The target is a HigA family addiction module antidote protein from Pseudomonadota.

Target sequence: MRTLGYVTPGDVLREEFLEPLAISGRQLARDIGVAPNRISQLLKGERSVTAETALLLAKRFETSPEFWLNLQNSHDLEKARDKLSASGLSFPEWGPHSSVL

Starting nanobody, numbered sequentially: QVQLQESGGGLVQAGGSLRLSCTVSGRTDYVLMMGWFRQAAGKGREFVAAMELLDDITYHTDSVKGRFTISKDSAKNTMYLQMNSLKPEDTAVYYCAHLRPSNRPDDLARVLNWGQGTQVTVSS

All structures and binding changes here come from a computer model's assessment of predicted interfaces, not from measurement.

## Position 30

What happens on mutating the binder's tyrosine 30 to asparagine, given that this CDR1 ring lies against target Val7, Asp11, Glu15 and Glu16? The mutant comes out far behind in the prediction and is dropped. It has no reliable docking position, perhaps because a small amide cannot cover the same surface.

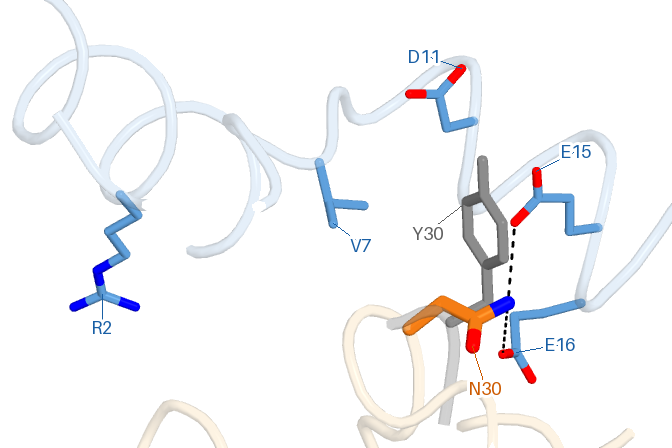
Tyrosine 30 to asparagine near target Val7, Asp11, Glu15 and Glu16, with the old side chain gray, the new orange and target residues blue. Here and below, any dashes link polar atoms that lie close in one sampled model; the text follows the consensus of the predictions, so the two can differ.

## Position 103

Binder Asn103, in CDR3, shares a backbone-to-backbone hydrogen bond with target Glu62. How does asparagine 103 to glutamine fare? It is predicted to bind more tightly and becomes the parent sequence. The bond survives, and the longer side chain also reaches target Thr63 and Ser64, which probably explains the gain.

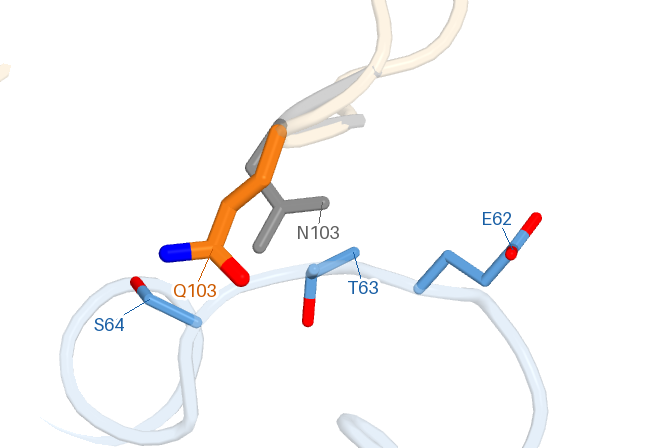
Asparagine 103 to glutamine beside target Glu62, Thr63 and Ser64.

## Position 102

What about serine 102 to valine, where the binder now only grazes target Glu62? Predicted binding is far weaker, so serine stays. The mutant cannot be placed with confidence. Serine hydrogen-bonded to that glutamate's backbone in the starting design, and a branched, nonpolar replacement may crowd the spot or distort the loop.

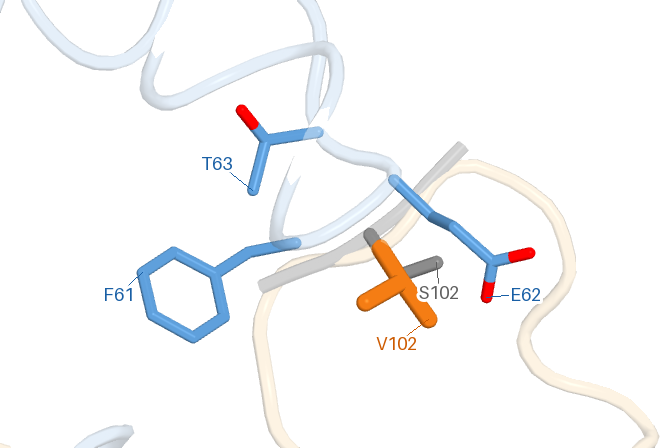
Serine 102 to valine near target Phe61, Glu62 and Thr63.

## Position 32

Binder Leu32, in CDR1, rests on target Val12 and Phe67. What does leucine 32 to glutamine do? This mutant comes out ahead in the prediction and is the new parent sequence. Glutamine touches the same residues, so the contacts do not explain its advantage.

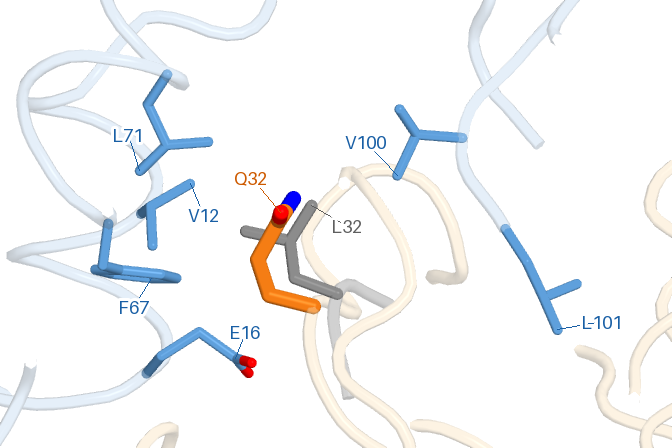
Leucine 32 to glutamine with target Val12, Glu16, Phe67 and Leu71.

## Positions 30 and 104

In this parent, binder Tyr30 meets target Asp11 and Glu15, while binder Arg104 forms a salt bridge with target Glu62. What follows from tyrosine 30 to phenylalanine plus arginine 104 to glutamine? The prediction is about level, and the parent sequence stands.

Phe30 lies against target Glu15 and Glu16, Gln104 only brushes Glu62, and binder Gln32 gains contact with target Leu71. Neither the hydroxyl nor the salt bridge seems essential, though opposing effects could cancel.

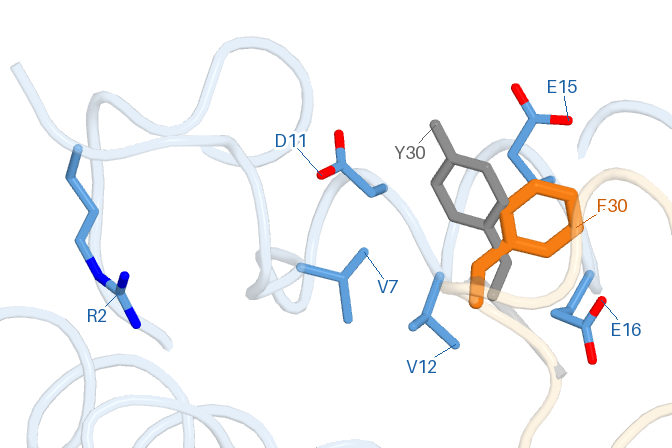
Tyrosine 30 to phenylalanine near target Asp11, Glu15 and Glu16.

## Positions 29, 53 and 56

Binder Asp29 touches target Val7, whereas Leu53 and Asp56 in CDR2 have no lasting partners. How do aspartate 29 to glutamate, leucine 53 to isoleucine and aspartate 56 to serine work together? Tighter binding is predicted, and all three enter the parent sequence.

Glu29 still touches target Val7, Ile53 reaches target Met1, and Ser56 has no regular contact. Shedding a negative charge might suit this acidic site, but no single mutation can be credited.

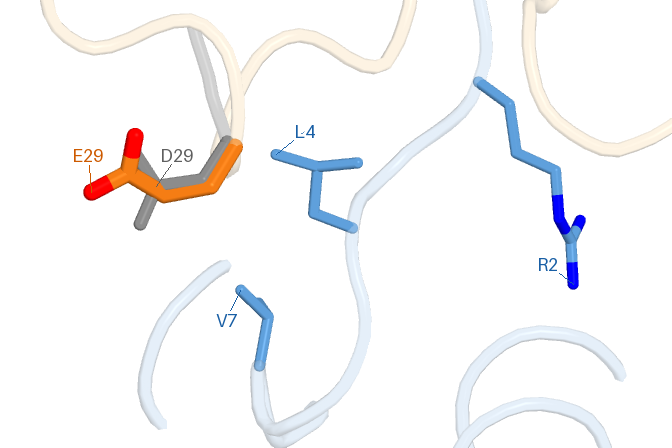
Aspartate 29 to glutamate beside target Arg2, Leu4 and Val7.

## Positions 53 and 110

What if isoleucine 53 to leucine accompanies arginine 110 to tyrosine? In the binder, Ile53 touches target Met1 and CDR3's Arg110 makes a salt bridge with target Glu62. The pair comes out ahead in the prediction, and both are carried forward.

The binder shifts, the restored Leu53 loses Met1, and Tyr110 hydrogen-bonds to Glu62. A neutral donor apparently can serve this carboxylate, although the gain could come from either mutation.

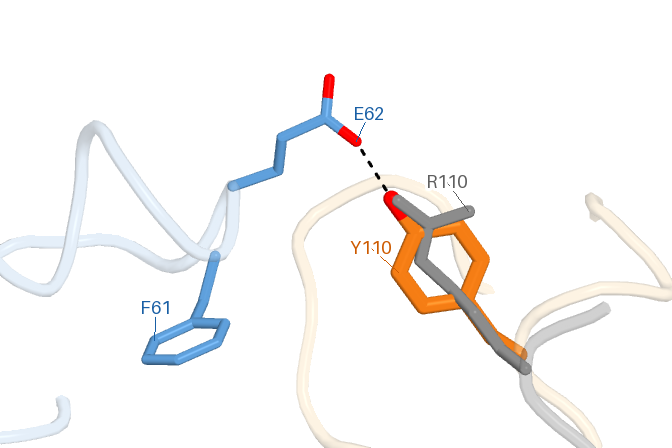
Arginine 110 to tyrosine beside target Phe61 and Glu62.

## Positions 54, 110 and 112

Binder Leu54 covers target Asn70, Leu71 and Ser74, Tyr110 bonds to target Glu62, and Leu112 rests on target Pro20. What comes of leucine 54 to serine, tyrosine 110 to leucine and leucine 112 to tyrosine? The mutant is predicted to bind more weakly and is set aside.

In a shifted pose, Ser54 only skims the target, Leu110 has no steady partner, and binder Tyr30 leaves target Glu16. Tyr112 keeps Pro20 and bonds to Glu16's backbone, but the losses probably outweigh that addition.

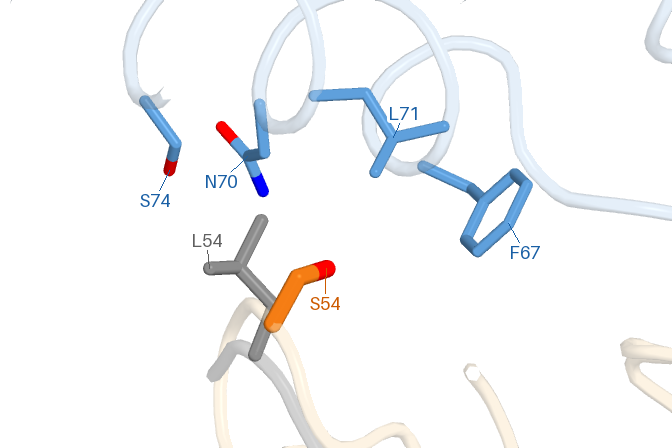
Leucine 54 to serine near target Asn70, Leu71 and Ser74.

## Positions 53, 98 and 100

How does the binder respond to leucine 53 to phenylalanine, histidine 98 to isoleucine and arginine 100 to phenylalanine? Leu53 has no consistent contact, and His98 hydrogen-bonds to target Glu16. Arg100 lies along target Phe17 and Leu21 and bonds to the backbone of target Phe61.

The mutant falls far behind in the prediction, leaving the parent sequence unchanged. No trustworthy pose emerges. Neither new CDR3 side chain can donate a hydrogen bond, a plausible cause, though the mutations are not tested separately.

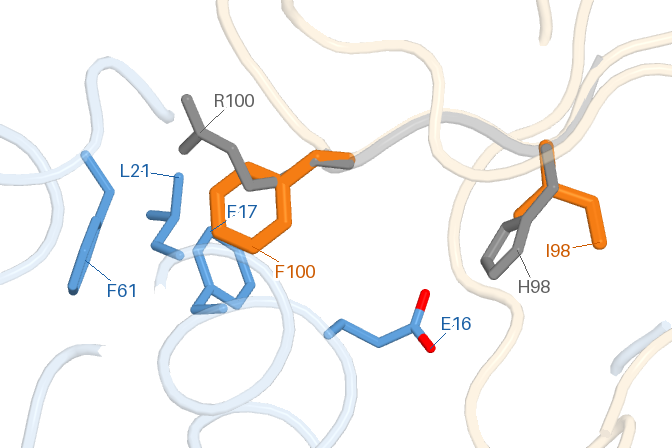
Arginine 100 to phenylalanine and histidine 98 to isoleucine, overlaid on the parent's pose, with target Glu16, Phe17, Leu21 and Phe61.

## Positions 30 and 103

Binder Tyr30 spans target Val7, Asp11, Glu15 and Glu16, while Gln103 bonds to target Glu62 through its backbone and touches Thr63 and Ser64. What is the effect of tyrosine 30 to serine with glutamine 103 to proline? Far weaker binding is predicted, and neither is kept.

The binder's placement becomes uncertain. Serine lacks the ring, and proline restricts the backbone and removes its amide hydrogen, so either could be responsible.

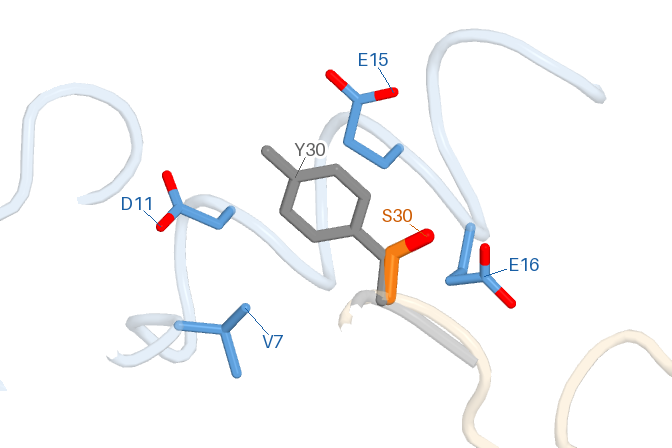
Tyrosine 30 to serine, overlaid on the parent's pose, with target Val7, Asp11, Glu15 and Glu16.

## Positions 27 and 98

What do arginine 27 to asparagine and histidine 98 to tyrosine do? Binder Arg27, in CDR1, forms a salt bridge with target Glu15, and His98 bonds to target Glu16. This mutant comes out far behind in the prediction and is discarded.

The pose moves and Asn27 has no stable partner. Tyr98 keeps the bond and presses against Glu16, which gains binder Gln32 and Arg100 as neighbours but loses Tyr30. The missing salt bridge, the larger ring or both may be costly.

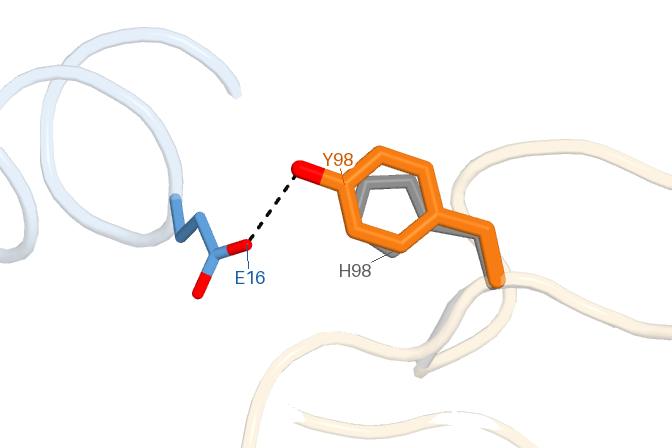
Histidine 98 to tyrosine beside target Glu16.

## Positions 31 and 98

And what if histidine 98 to tyrosine is paired with valine 31 to isoleucine? Binder His98 bonds to target Glu16, which Val31 only brushes. Predicted binding is again far weaker, and the parent sequence remains.

Ile31 stays marginal and Tyr98 keeps the bond. Binder Gln32 and Pro101 close in on Glu16 while Tyr30 loses it. The repeated pattern suggests that tyrosine crowds this glutamate, although the mutation is never tried alone.

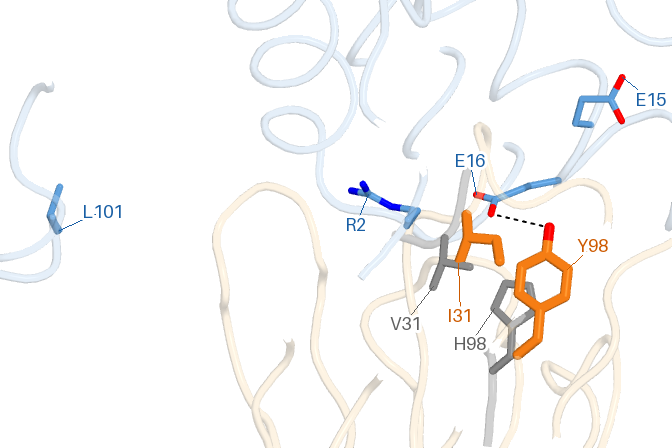
Valine 31 to isoleucine and histidine 98 to tyrosine near target Glu15 and Glu16.

## Positions 31, 110 and 112

Binder Val31 grazes target Glu16, Tyr110 bonds to target Glu62, and Leu112 touches target Pro20. How do valine 31 to tyrosine, tyrosine 110 to arginine and leucine 112 to tyrosine fare? They land far behind in the prediction and are not retained.

Tyr31 bonds to target Arg2 and touches Val7, Val12, Glu16 and Leu71, while Arg110 and Tyr112 both bond to Glu16. However, the binder has moved: Arg27 loses its salt bridge, and Tyr30 trades target Asp11 and Glu15 for Leu71 and Ser74. The new contacts seem a poor substitute for the old arrangement.

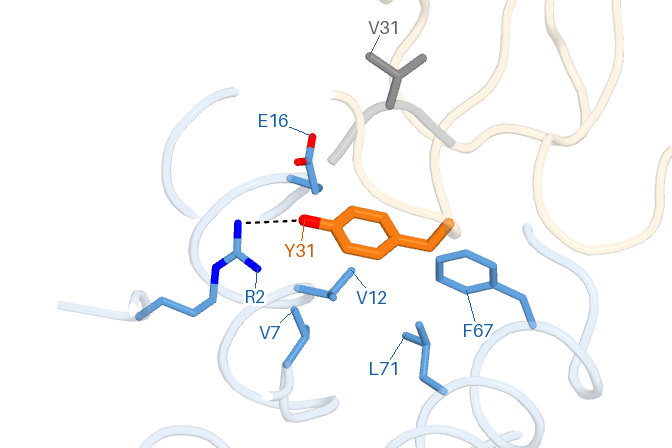
Valine 31 to tyrosine, with the parent overlaid on the mutant's pose, among target Arg2, Val7, Val12, Glu16 and Leu71.

## Positions 54 and 110

What results from leucine 54 to proline and tyrosine 110 to glutamate? Binder Leu54 sits on target Asn70, Leu71 and Ser74, and Tyr110 bonds to target Glu62. The mutant is predicted to bind far more weakly, so both mutations are left out.

Pro54 keeps those neighbours, binder Glu52 gains target Phe67, and binder Tyr30 loses target Glu16. Glu110 puts a negative charge beside Glu62, making repulsion a likely contributor, though proline may also strain CDR2.

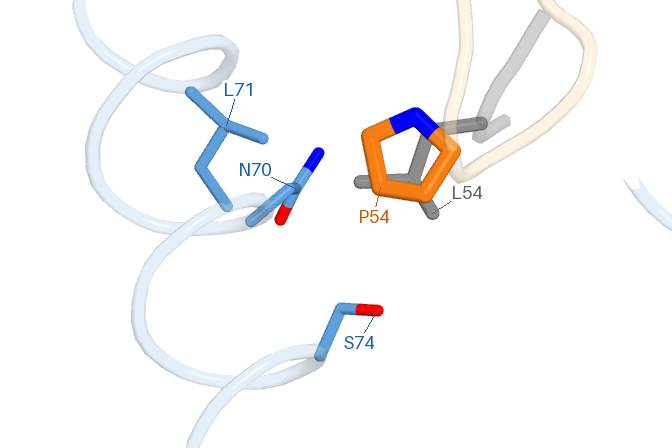
Leucine 54 to proline beside target Asn70, Leu71 and Ser74.

## Position 56

Binder Ser56 makes only glancing contact with target His97. What does serine 56 to asparagine change? Predicted binding is about the same, and the parent sequence keeps serine. The pose shifts and Asn56 finds no regular partner, suggesting that this position contributes little directly.

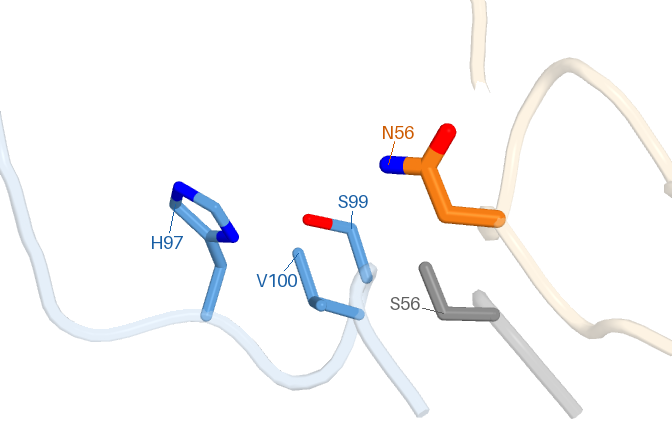
Serine 56 to asparagine near target His97, Ser99 and Val100.

## Positions 30, 56 and 103

How do tyrosine 30 to serine, serine 56 to glycine and glutamine 103 to glutamate combine? Binder Tyr30 covers target Val7, Asp11, Glu15 and Glu16, Ser56 skims target His97, and Gln103 engages target Glu62, Thr63 and Ser64. The mutant comes out far behind in the prediction and is not adopted.

Ser30 and Gly56 have no lasting contacts. With the binder displaced, Glu103 forms a salt bridge with target Arg47 and bonds to Thr50 and Thr53. Losing the ring and bringing a negative charge toward Glu62 could each disfavor the original site.

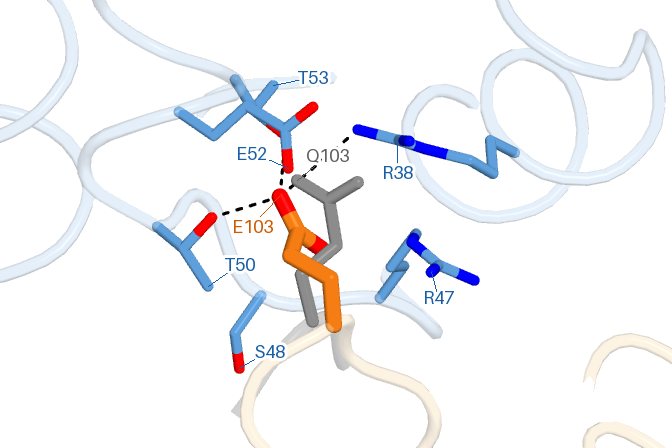
Glutamine 103 to glutamate, with the parent overlaid on the mutant's pose, near target Arg47, Thr50 and Thr53.

## What the target wants

The best design carries aspartate 29 to glutamate, leucine 32 to glutamine, aspartate 56 to serine, asparagine 103 to glutamine and arginine 110 to tyrosine. It is predicted to bind far more tightly than the starting nanobody, with a confidently modelled interface.

Final sequence: QVQLQESGGGLVQAGGSLRLSCTVSGRTEYVQMMGWFRQAAGKGREFVAAMELLDSITYHTDSVKGRFTISKDSAKNTMYLQMNSLKPEDTAVYYCAHLRPSQRPDDLAYVLNWGQGTQVTVSS

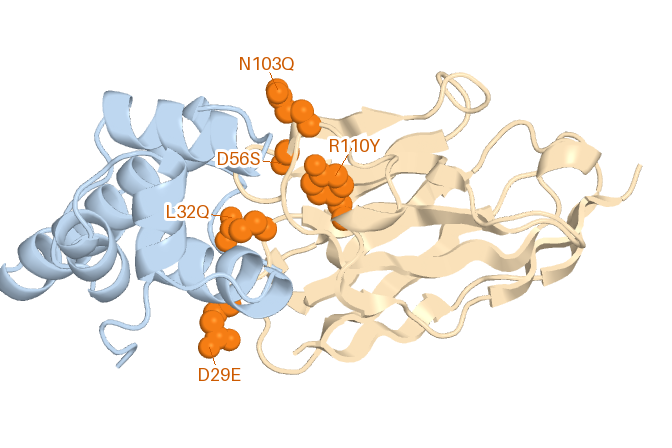
The final complex, with the target pale blue, the binder pale orange and side chains that differ from the start as orange spheres.

In CDR1, the predictions favor an aromatic ring at binder position 30 over the target's Val7-to-Glu16 patch, and glutamine at 32 against target Val12 and Phe67. The favored design also keeps Arg27 paired with target Glu15. In CDR2, it retains Leu54 against target Asn70, Leu71 and Ser74, with Asp55 bonding to Asn70.

In CDR3, the predictions favor keeping His98 as a compact partner for target Glu16, and Arg100, Pro101 and Leu112 over the hydrophobic surface of target Phe17, Pro20, Leu21 and Phe67. Around target Glu62, they favor serine at 102, glutamine at 103 and a hydrogen-bond donor such as tyrosine at 110, while Arg104's salt bridge may be dispensable.

They disfavor small polar residues at 30 and valine at 102. Less certainly, since these mutations come in combinations, they also argue against extra bulk at 31 or 98, proline at 54 or 103, and negative charge facing target Glu62.